# Binding a helical face of an actinomycete hemerythrin domain-containing protein

A helical protein surface poses a mixed chemical problem: a binder has to cover exposed hydrocarbon while accommodating the polar and charged groups among it. Here the surface belongs to a hemerythrin domain-containing protein from Actinomycetes, and the binder is a 78-residue minibinder. All structures and binding outcomes described here are computed predictions, not measurements.

Target sequence: NWTMGAYCESYCRLVTIHHTLEDTSMYPQLRRGDARLGPVLDRLTEEHHVIHDVLERVDAALVATVAEPTLVGDLQAAVDLLTDTLLSHLSYEERELVEPLARMSARF

Starting binder: SIKDIDVKTLTLEELDELVDNVNPDDPEEMDDLVDLIEAFVIYNPGNIFVSIVQAKLPLKLLEKIKEVIKKEKEEKKQ

The two are predicted to dock like this:
Amino acid sequence: NWTMGAYCESYCRLVTIHHTLEDTSMYPQLRRGDARLGPVLDRLTEEHHVIHDVLERVDAALVATVAEPTLVGDLQAAVDLLTDTLLSHLSYEERELVEPLARMSARF
Amino acid sequence: SIKDIDVKTLTLEELDELVDNVNPDDPEEMDDLVDLIEAFVIYNPGNIFVSIVQAKLPLKLLEKIKEVIKKEKEEKKQ
Repeated sequence: NWTMGAYCESYCRLVTIHHTLEDTSMYPQLRRGDARLGPVLDRLTEEHHVIHDVLERVDAALVATVAEPTLVGDLQAAVDLLTDTLLSHLSYEERELVEPLARMSARF
Repeated sequence: SIKDIDVKTLTLEELDELVDNVNPDDPEEMDDLVDLIEAFVIYNPGNIFVSIVQAKLPLKLLEKIKEVIKKEKEEKKQ
């Protein structure tokens, strides 16, 4: 399906830029400001890797389903896993980082 | 249109509104919005809140994809 392939490519672009900025800027700044965030930031970094791996599974399942449409159930399962993984990641990130980020902004 | 937006004057709040209002059924509009987000990140490298705003976009995409897959499964049962 062309439309799903295009959206997946756009999503990968977003994830790559986002991950790079967090690794090189946001997480180092947060860690320097509050060393207690280390475990939180480590988990967030690991979750970025998991999301990337699940995205690769979605891409593979999409390709397989184009070749063999009866495999759409596998594609659905991969997309459901990506959705659950992303929602869990974003919920955790918001819960743990919004207040630290607000405190960091308020100092300036 | 999104292609006409000057990223250098765009605020995060305005970007958030664009993400909220994008039509997920329009791949060209979606691609243009991704381009805008990439440019925004380049011109605003210290704005870490962009990660929260952009995360809404993949969620919209995934929900649409799930709808398409569900429809295809139901049609094949017939």

The binder's second helix initially lies against target Tyr7, Arg13, Leu14 and Ile17. Its long third helix runs from target Met26 and Met104, past His18 and Tyr11, to Val79 and Pro69. Each candidate is made from and compared with the reference, the best design up to that point.

## L59K

L59K leaves predicted affinity about the same. Binder Leu59, in the third helix, rests against target Leu86, Leu87 and Leu90, whereas lysine keeps only Leu90. Full coverage of this leucine patch appears dispensable. The starting design remains the reference.

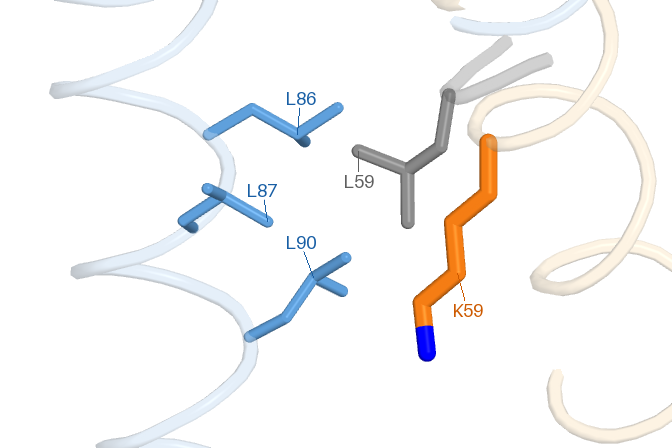
L59K beside target Leu86, Leu87 and Leu90, with the old side chain gray, the new one orange and target residues blue. In every panel, a dashed line is a polar contact in that particular model; the text follows the consensus of the predictions, so the two can differ.

## D26V

Predicted affinity holds steady with D26V. Binder Asp26 sits in the loop before the second helix and only grazes target Tyr7, as does valine. The added hydrocarbon finds little to cover, and the mutation is not kept.

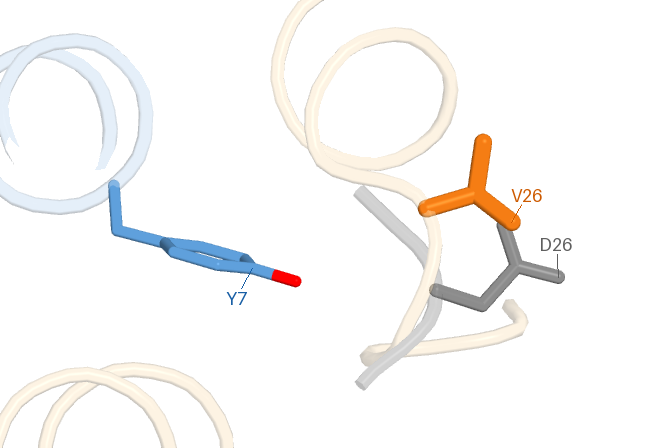
D26V near target Tyr7.

## I69E/K76L

Together, I69E and K76L make no appreciable difference to predicted affinity. Both lie toward the end of the binder's third helix. Glu69 retains the isoleucine's contacts with target Met4, Gln76 and Val79 but loses Leu75. Binder Leu76 exchanges the lysine's hydrogen bond to the target Pro69 backbone for packing against Pro69 and Val72. The mutations could be individually neutral or could cancel, and neither is carried forward here.

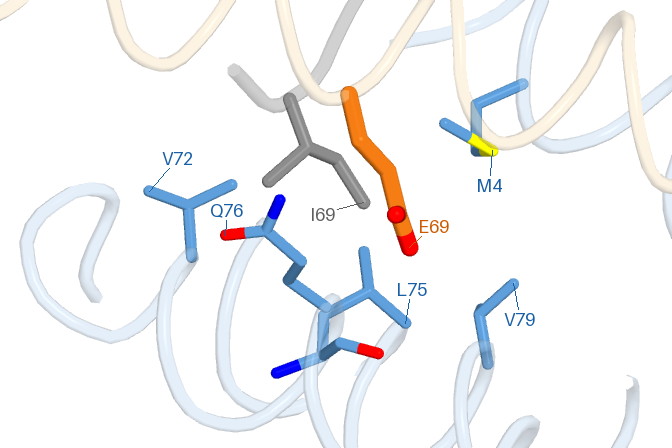
I69E among target Met4, Val72, Leu75, Gln76 and Val79.

## D31L/K56R

With D31L/K56R, predicted affinity increases. In the binder's second helix, Asp31 gives up a salt bridge to target Arg13, and the leucine settles against target Ala6 and Glu9. Binder position 56 has no persistent target contact as either lysine or arginine.

Binder Asp35 and Glu38 also pair with that arginine in the starting design, so Asp31 may be redundant as a charge partner. The mutations are not tested separately, however, and neither can take the credit. This candidate becomes the reference.

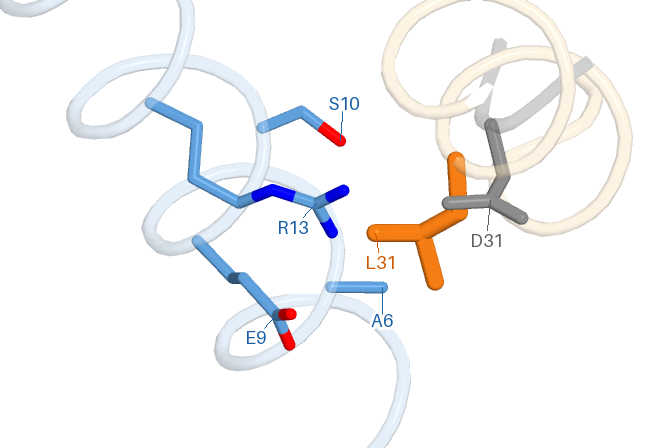
D31L beside target Ala6, Glu9, Ser10 and Arg13.

## D35Q/L61M

D35Q/L61M has little effect on predicted affinity. Binder Gln35 loses the aspartate's salt bridge to target Arg13 and finds no lasting replacement. In the third helix, Met61 covers target Tyr7, Ser10 and Tyr11 just as leucine does, consistent with one flexible nonpolar side chain standing in for another. The reference is unchanged.

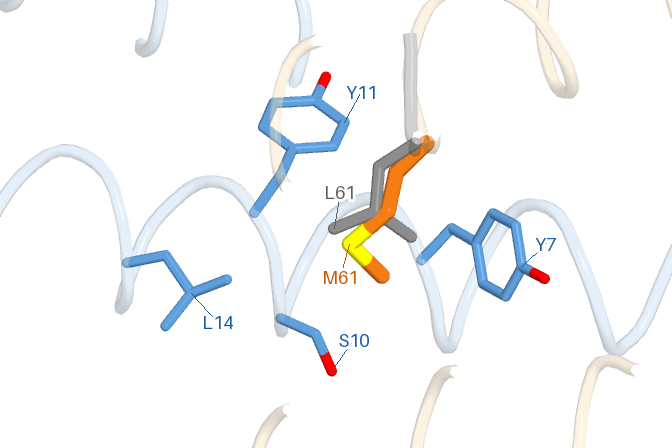
L61M against target Tyr7, Ser10, Tyr11 and Leu14.

## L61H

Predicted affinity decreases with L61H. The histidine keeps the leucine's contacts with target Tyr7, Ser10 and Tyr11 and adds a hydrogen bond to Ser10, while binder Ile65 loses target Met4. A rigid, polar ring may fit this space less well than an aliphatic chain, at a cost the new bond does not repay. Leucine stays.

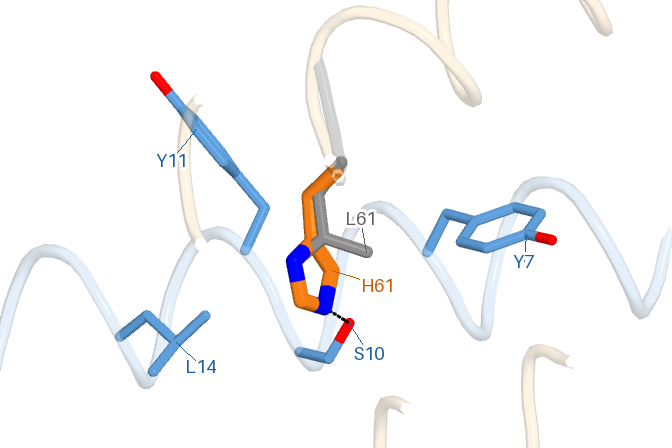
L61H with target Tyr7, Ser10, Tyr11 and Leu14.

## P58E

P58E produces a large increase in predicted affinity. Binder Pro58 lies within the third helix, facing target Tyr11, Leu14 and Val15. Glutamate preserves that packing and extends to target His18, with which it forms a hydrogen bond.

The chemistry plausibly suits both parts of the site, with methylenes against the hydrophobic residues and a carboxylate at the imidazole. Replacing proline also restores a backbone NH, which may steady the helix. Glu58 joins Leu31 and Arg56 in the new reference.

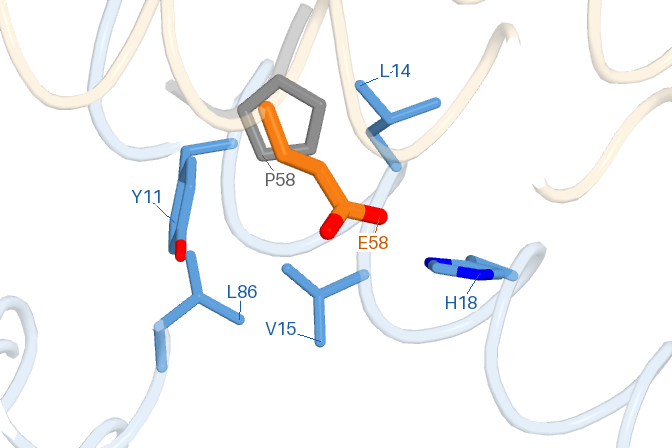
P58E among target Tyr11, Leu14, Val15, His18 and Leu86.

## K76E

K76E neither raises nor lowers predicted affinity appreciably. In this reference, binder Lys76 lies against target Pro69, and glutamate touches both Pro69 and Thr70. Tolerance of a charge reversal suggests that this target loop has little preference between the two charges. The mutation is set aside.

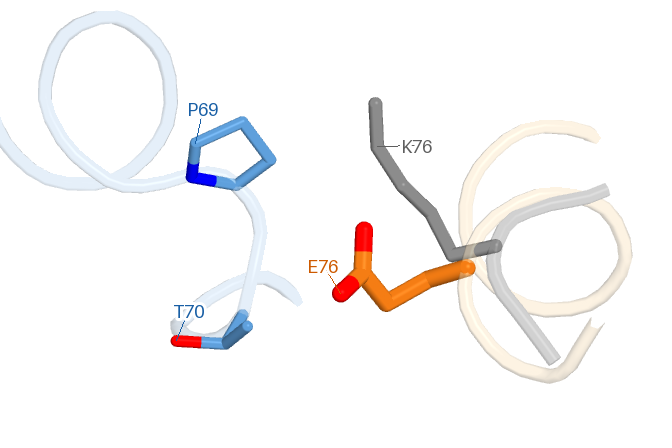
K76E beside target Pro69 and Thr70.

## V34I

V34I decreases predicted affinity. Binder Val34, in the second helix, fits against target Ser10, Arg13 and Leu14, and isoleucine loses Arg13. Nearby, binder Met30 loses target Tyr7 and binder Ile37 loses target Leu14, although other contacts form. The extra carbon may shift the helix from a snug position, and valine is retained.

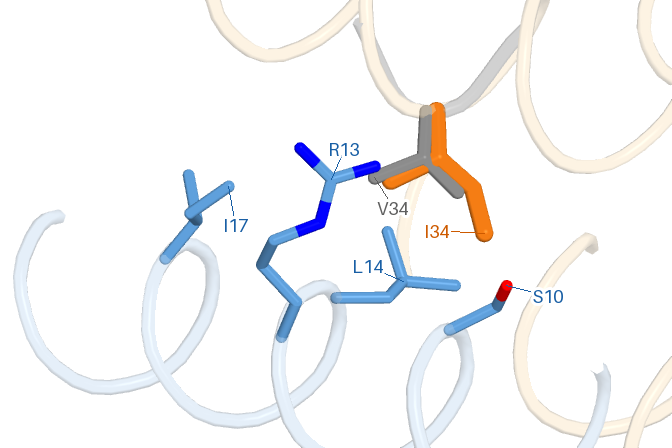
V34I facing target Ser10, Arg13, Leu14 and Ile17.

## D25S/L59A

Predicted affinity is essentially unchanged by D25S/L59A. Binder loop position 25 only brushes target Tyr7 as either residue. Ala59 gives up the leucine's contact with target Leu90, which agrees with L59K in suggesting that this side chain contributes little. The reference stands.

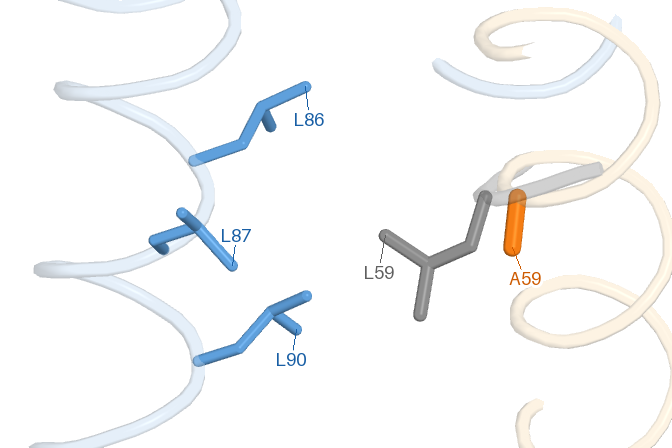
L59A opposite target Leu86, Leu87 and Leu90.

## K70H

K70H is neutral for predicted affinity. Neither lysine nor histidine at this position in the binder's third helix engages the target consistently, so little change would be expected. Lysine is kept.

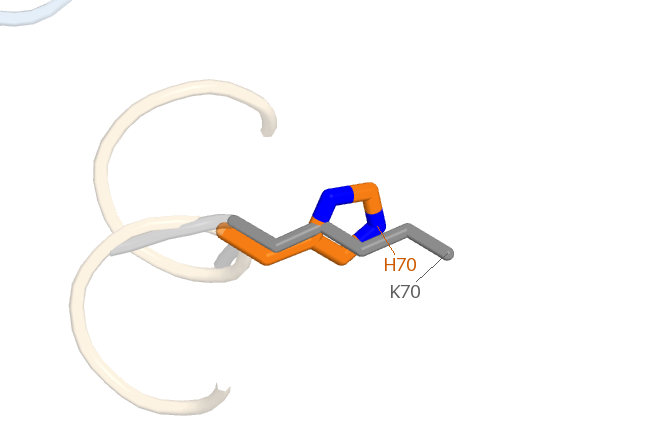
K70H, with no target residue close enough to be drawn.

## M30L/L61Y

The M30L/L61Y candidate shows a decrease in predicted affinity. Binder Leu30 touches target Tyr7 as methionine does. Binder Tyr61 adds target Tyr7 and Leu14 to the leucine's contacts with Ser10 and Tyr11, and hydrogen-bonds to Ser10. Meanwhile, binder Val34 loses target Ser10 and binder Ile37 loses target Leu14.

As with L61H, a ring gains a hydrogen bond in a design that fares worse. It may crowd the second helix, though M30L could share the blame. Neither mutation is kept.

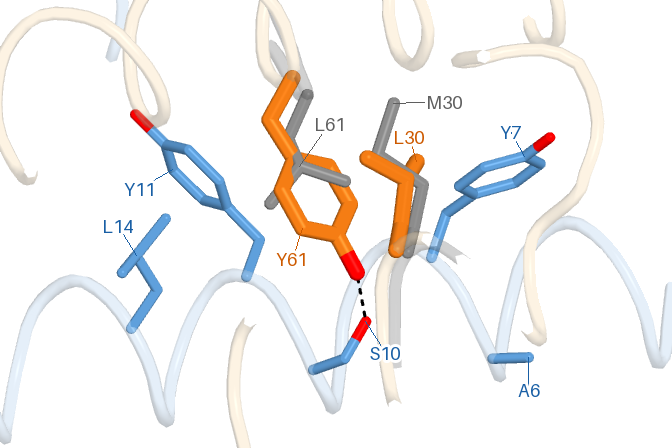
M30L and L61Y with target Ala6, Tyr7, Ser10, Tyr11 and Leu14.

## I48A/I65Y

Predicted affinity falls with I48A/I65Y. At the start of the binder's third helix, Ile48 spans target Ser25, Met26 and Met104, while alanine reaches only Met26. Binder Tyr65 keeps the isoleucine's contacts with target Met4, Tyr7, Cys8 and Val79 but loses Tyr11, as does binder Glu58. Too little bulk at one site, too much at the other, or both could be responsible. Both isoleucines stay.

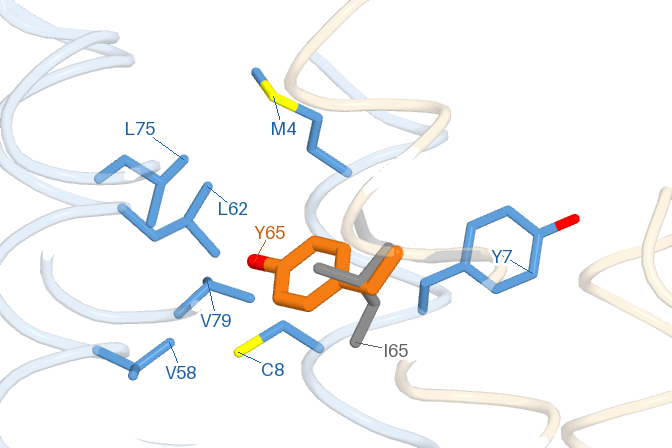
I65Y with nearby target residues including Met4, Tyr7, Cys8, Leu75 and Val79.

## D25A/F49A

D25A/F49A lowers predicted affinity. Binder Ala25 gains a backbone hydrogen bond to target Tyr7, but Ala49 loses the phenylalanine's packing against target Leu101 and Ser105. Since position 25 tolerated serine earlier, removal of the aromatic ring is the likelier cause, although this pair does not isolate it. The candidate is dropped.

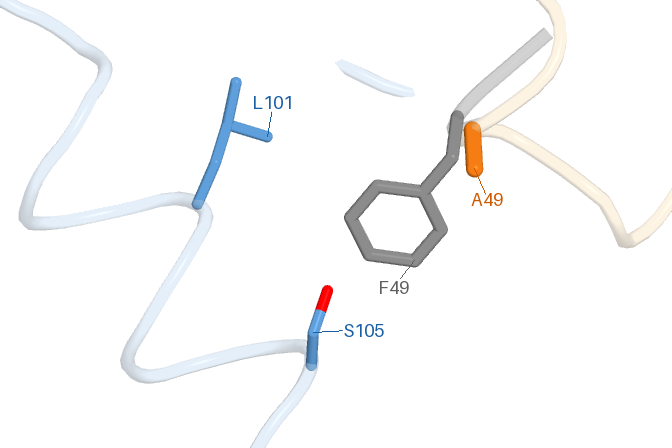
F49A opposite target Leu101 and Ser105.

## K76L

On its own, K76L increases predicted affinity. Binder Lys76 touches only target Pro69, whereas leucine covers Pro69 and Val72. Neighboring binder Lys73 also gains a hydrogen bond to target Gln76, while binder Ile65 loses target Met4. A nonpolar side chain probably suits this small hydrophobic patch better than either charged residue tried.

The neutral I69E/K76L result may therefore have concealed a cost from I69E, though that candidate was built on a different reference. Leu76 is carried forward.

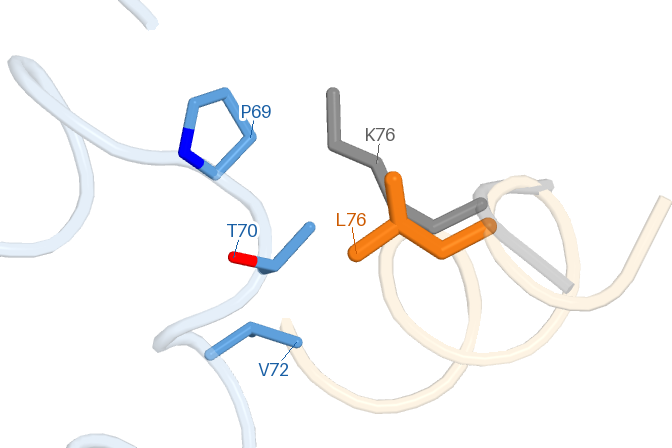
K76L beside target Pro69, Thr70 and Val72.

## E58D

With E58D, predicted affinity decreases sharply. Binder Asp58 still hydrogen-bonds to target His18 and touches Leu14, but loses the glutamate's packing against Tyr11, Val15 and His18. The hydrogen bond alone is apparently insufficient. Glutamate's extra methylene seems to let it pack and bond at once, and aspartate is also a poorer helix former. The reference keeps Glu58.

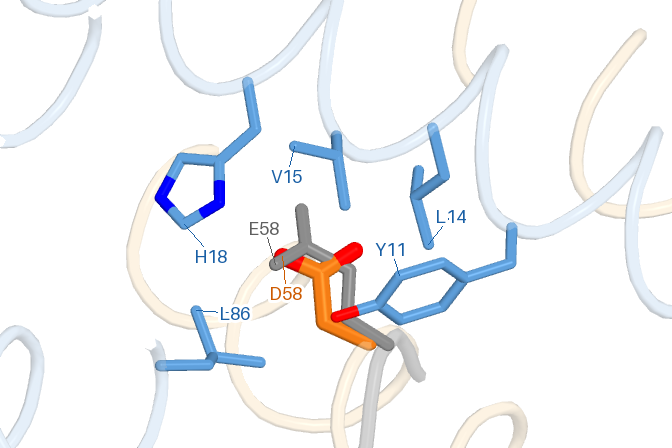
E58D among target Tyr11, Leu14, Val15, His18 and Leu86.

## E72M

E72M brings no clear change in predicted affinity. Binder Glu72, late in the third helix, skims target Asn1, Met4 and Val72, and methionine makes firmer contact with Val72. Farther away, binder Ser51 loses hydrogen bonds to target His18 and Glu22, which might offset any local gain. The mutation is not adopted.

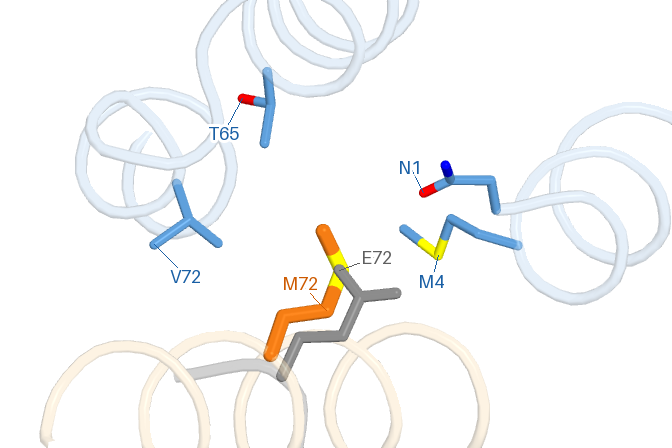
E72M near target Asn1, Met4, Thr65 and Val72.

## M30K/I65N

Predicted affinity decreases for M30K/I65N. Binder Lys30 maintains the methionine's contact with target Tyr7. Binder Asn65 also keeps Tyr7, but loses the isoleucine's contacts with target Cys8, Tyr11 and Val79. A short polar amide is a plausible misfit in this largely nonpolar recess, though the added charge at position 30 may also matter. Both mutations are discarded.

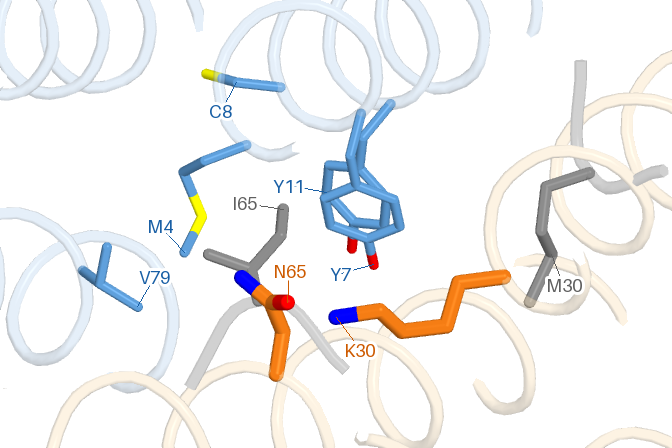
M30K and I65N with target Met4, Tyr7, Cys8, Tyr11 and Val79.

## P24L

P24L reduces predicted affinity. This binder loop position hydrogen-bonds to target Tyr7 through its backbone with either residue, so its own contacts do not explain the result. Binder Met30 does lose Tyr7, and proline may help hold the loop and adjoining helix in place. Proline is retained.

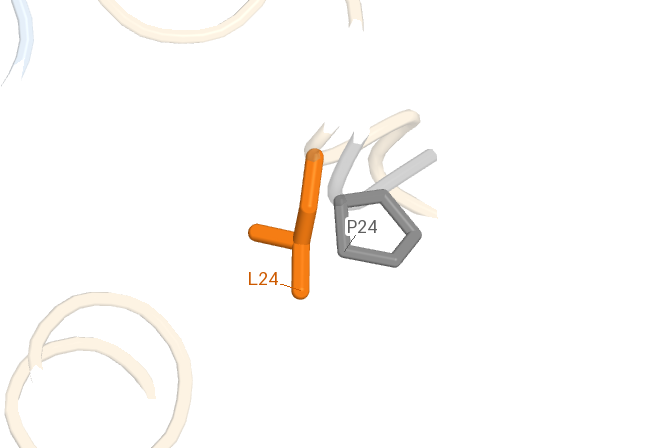
P24L, with no target residue near enough to be drawn.

## The resulting design

The best design is D31L/K56R/P58E/K76L. Its predicted affinity is much higher than that of the starting binder, and its interface is modelled with confidence. Neither Leu31 nor Arg56 holds a steady target contact in this final structure, so their joint benefit remains unexplained.

Final binder: SIKDIDVKTLTLEELDELVDNVNPDDPEEMLDLVDLIEAFVIYNPGNIFVSIVQARLELKLLEKIKEVIKKEKEELKQ

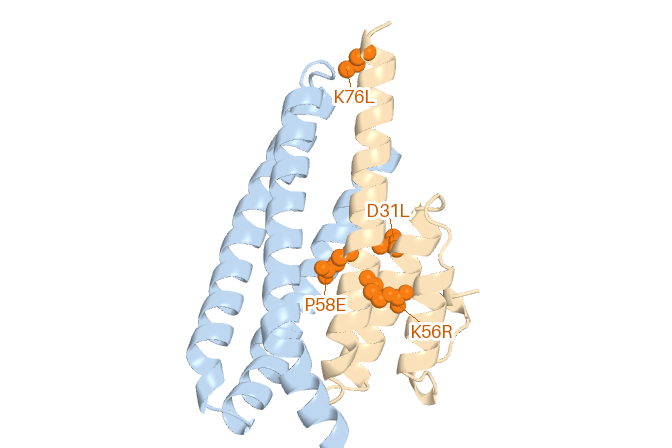
The final complex, with the target pale blue, the binder pale orange and side chains that differ from the start shown as orange spheres.

## What this target wants from a binder

Above all, the predictions favor glutamate at binder position 58, long enough to pack against target Tyr11, Leu14 and Val15 while hydrogen-bonding to His18. Around it, they favor closely fitted aliphatic residues: binder Val34 against target Ser10, Arg13 and Leu14, and leucine, or perhaps methionine, at binder position 61 against target Ser10 and Tyr11. Binder Leu76 suits target Pro69 and Val72, and Pro24 is preferred over leucine in the binder's loop.

Paired mutations give more tentative support to binder Ile65 between target Tyr7, Cys8, Tyr11 and Val79, and to large hydrophobic residues at binder positions 48 and 49, near target Met26, Met104 and Ser105. Binder Asp35 and Glu38 supply salt bridges to target Arg13, though the one from Asp35 appears dispensable. Binder positions 26, 59, 70 and 72 tolerate the replacements tried.

The predictions argue against aspartate or proline at binder position 58, extra bulk at 34, rings at 61 and, less certainly, tyrosine or asparagine at 65. On this surface, an added hydrogen bond appears worthwhile only when the surrounding packing is preserved.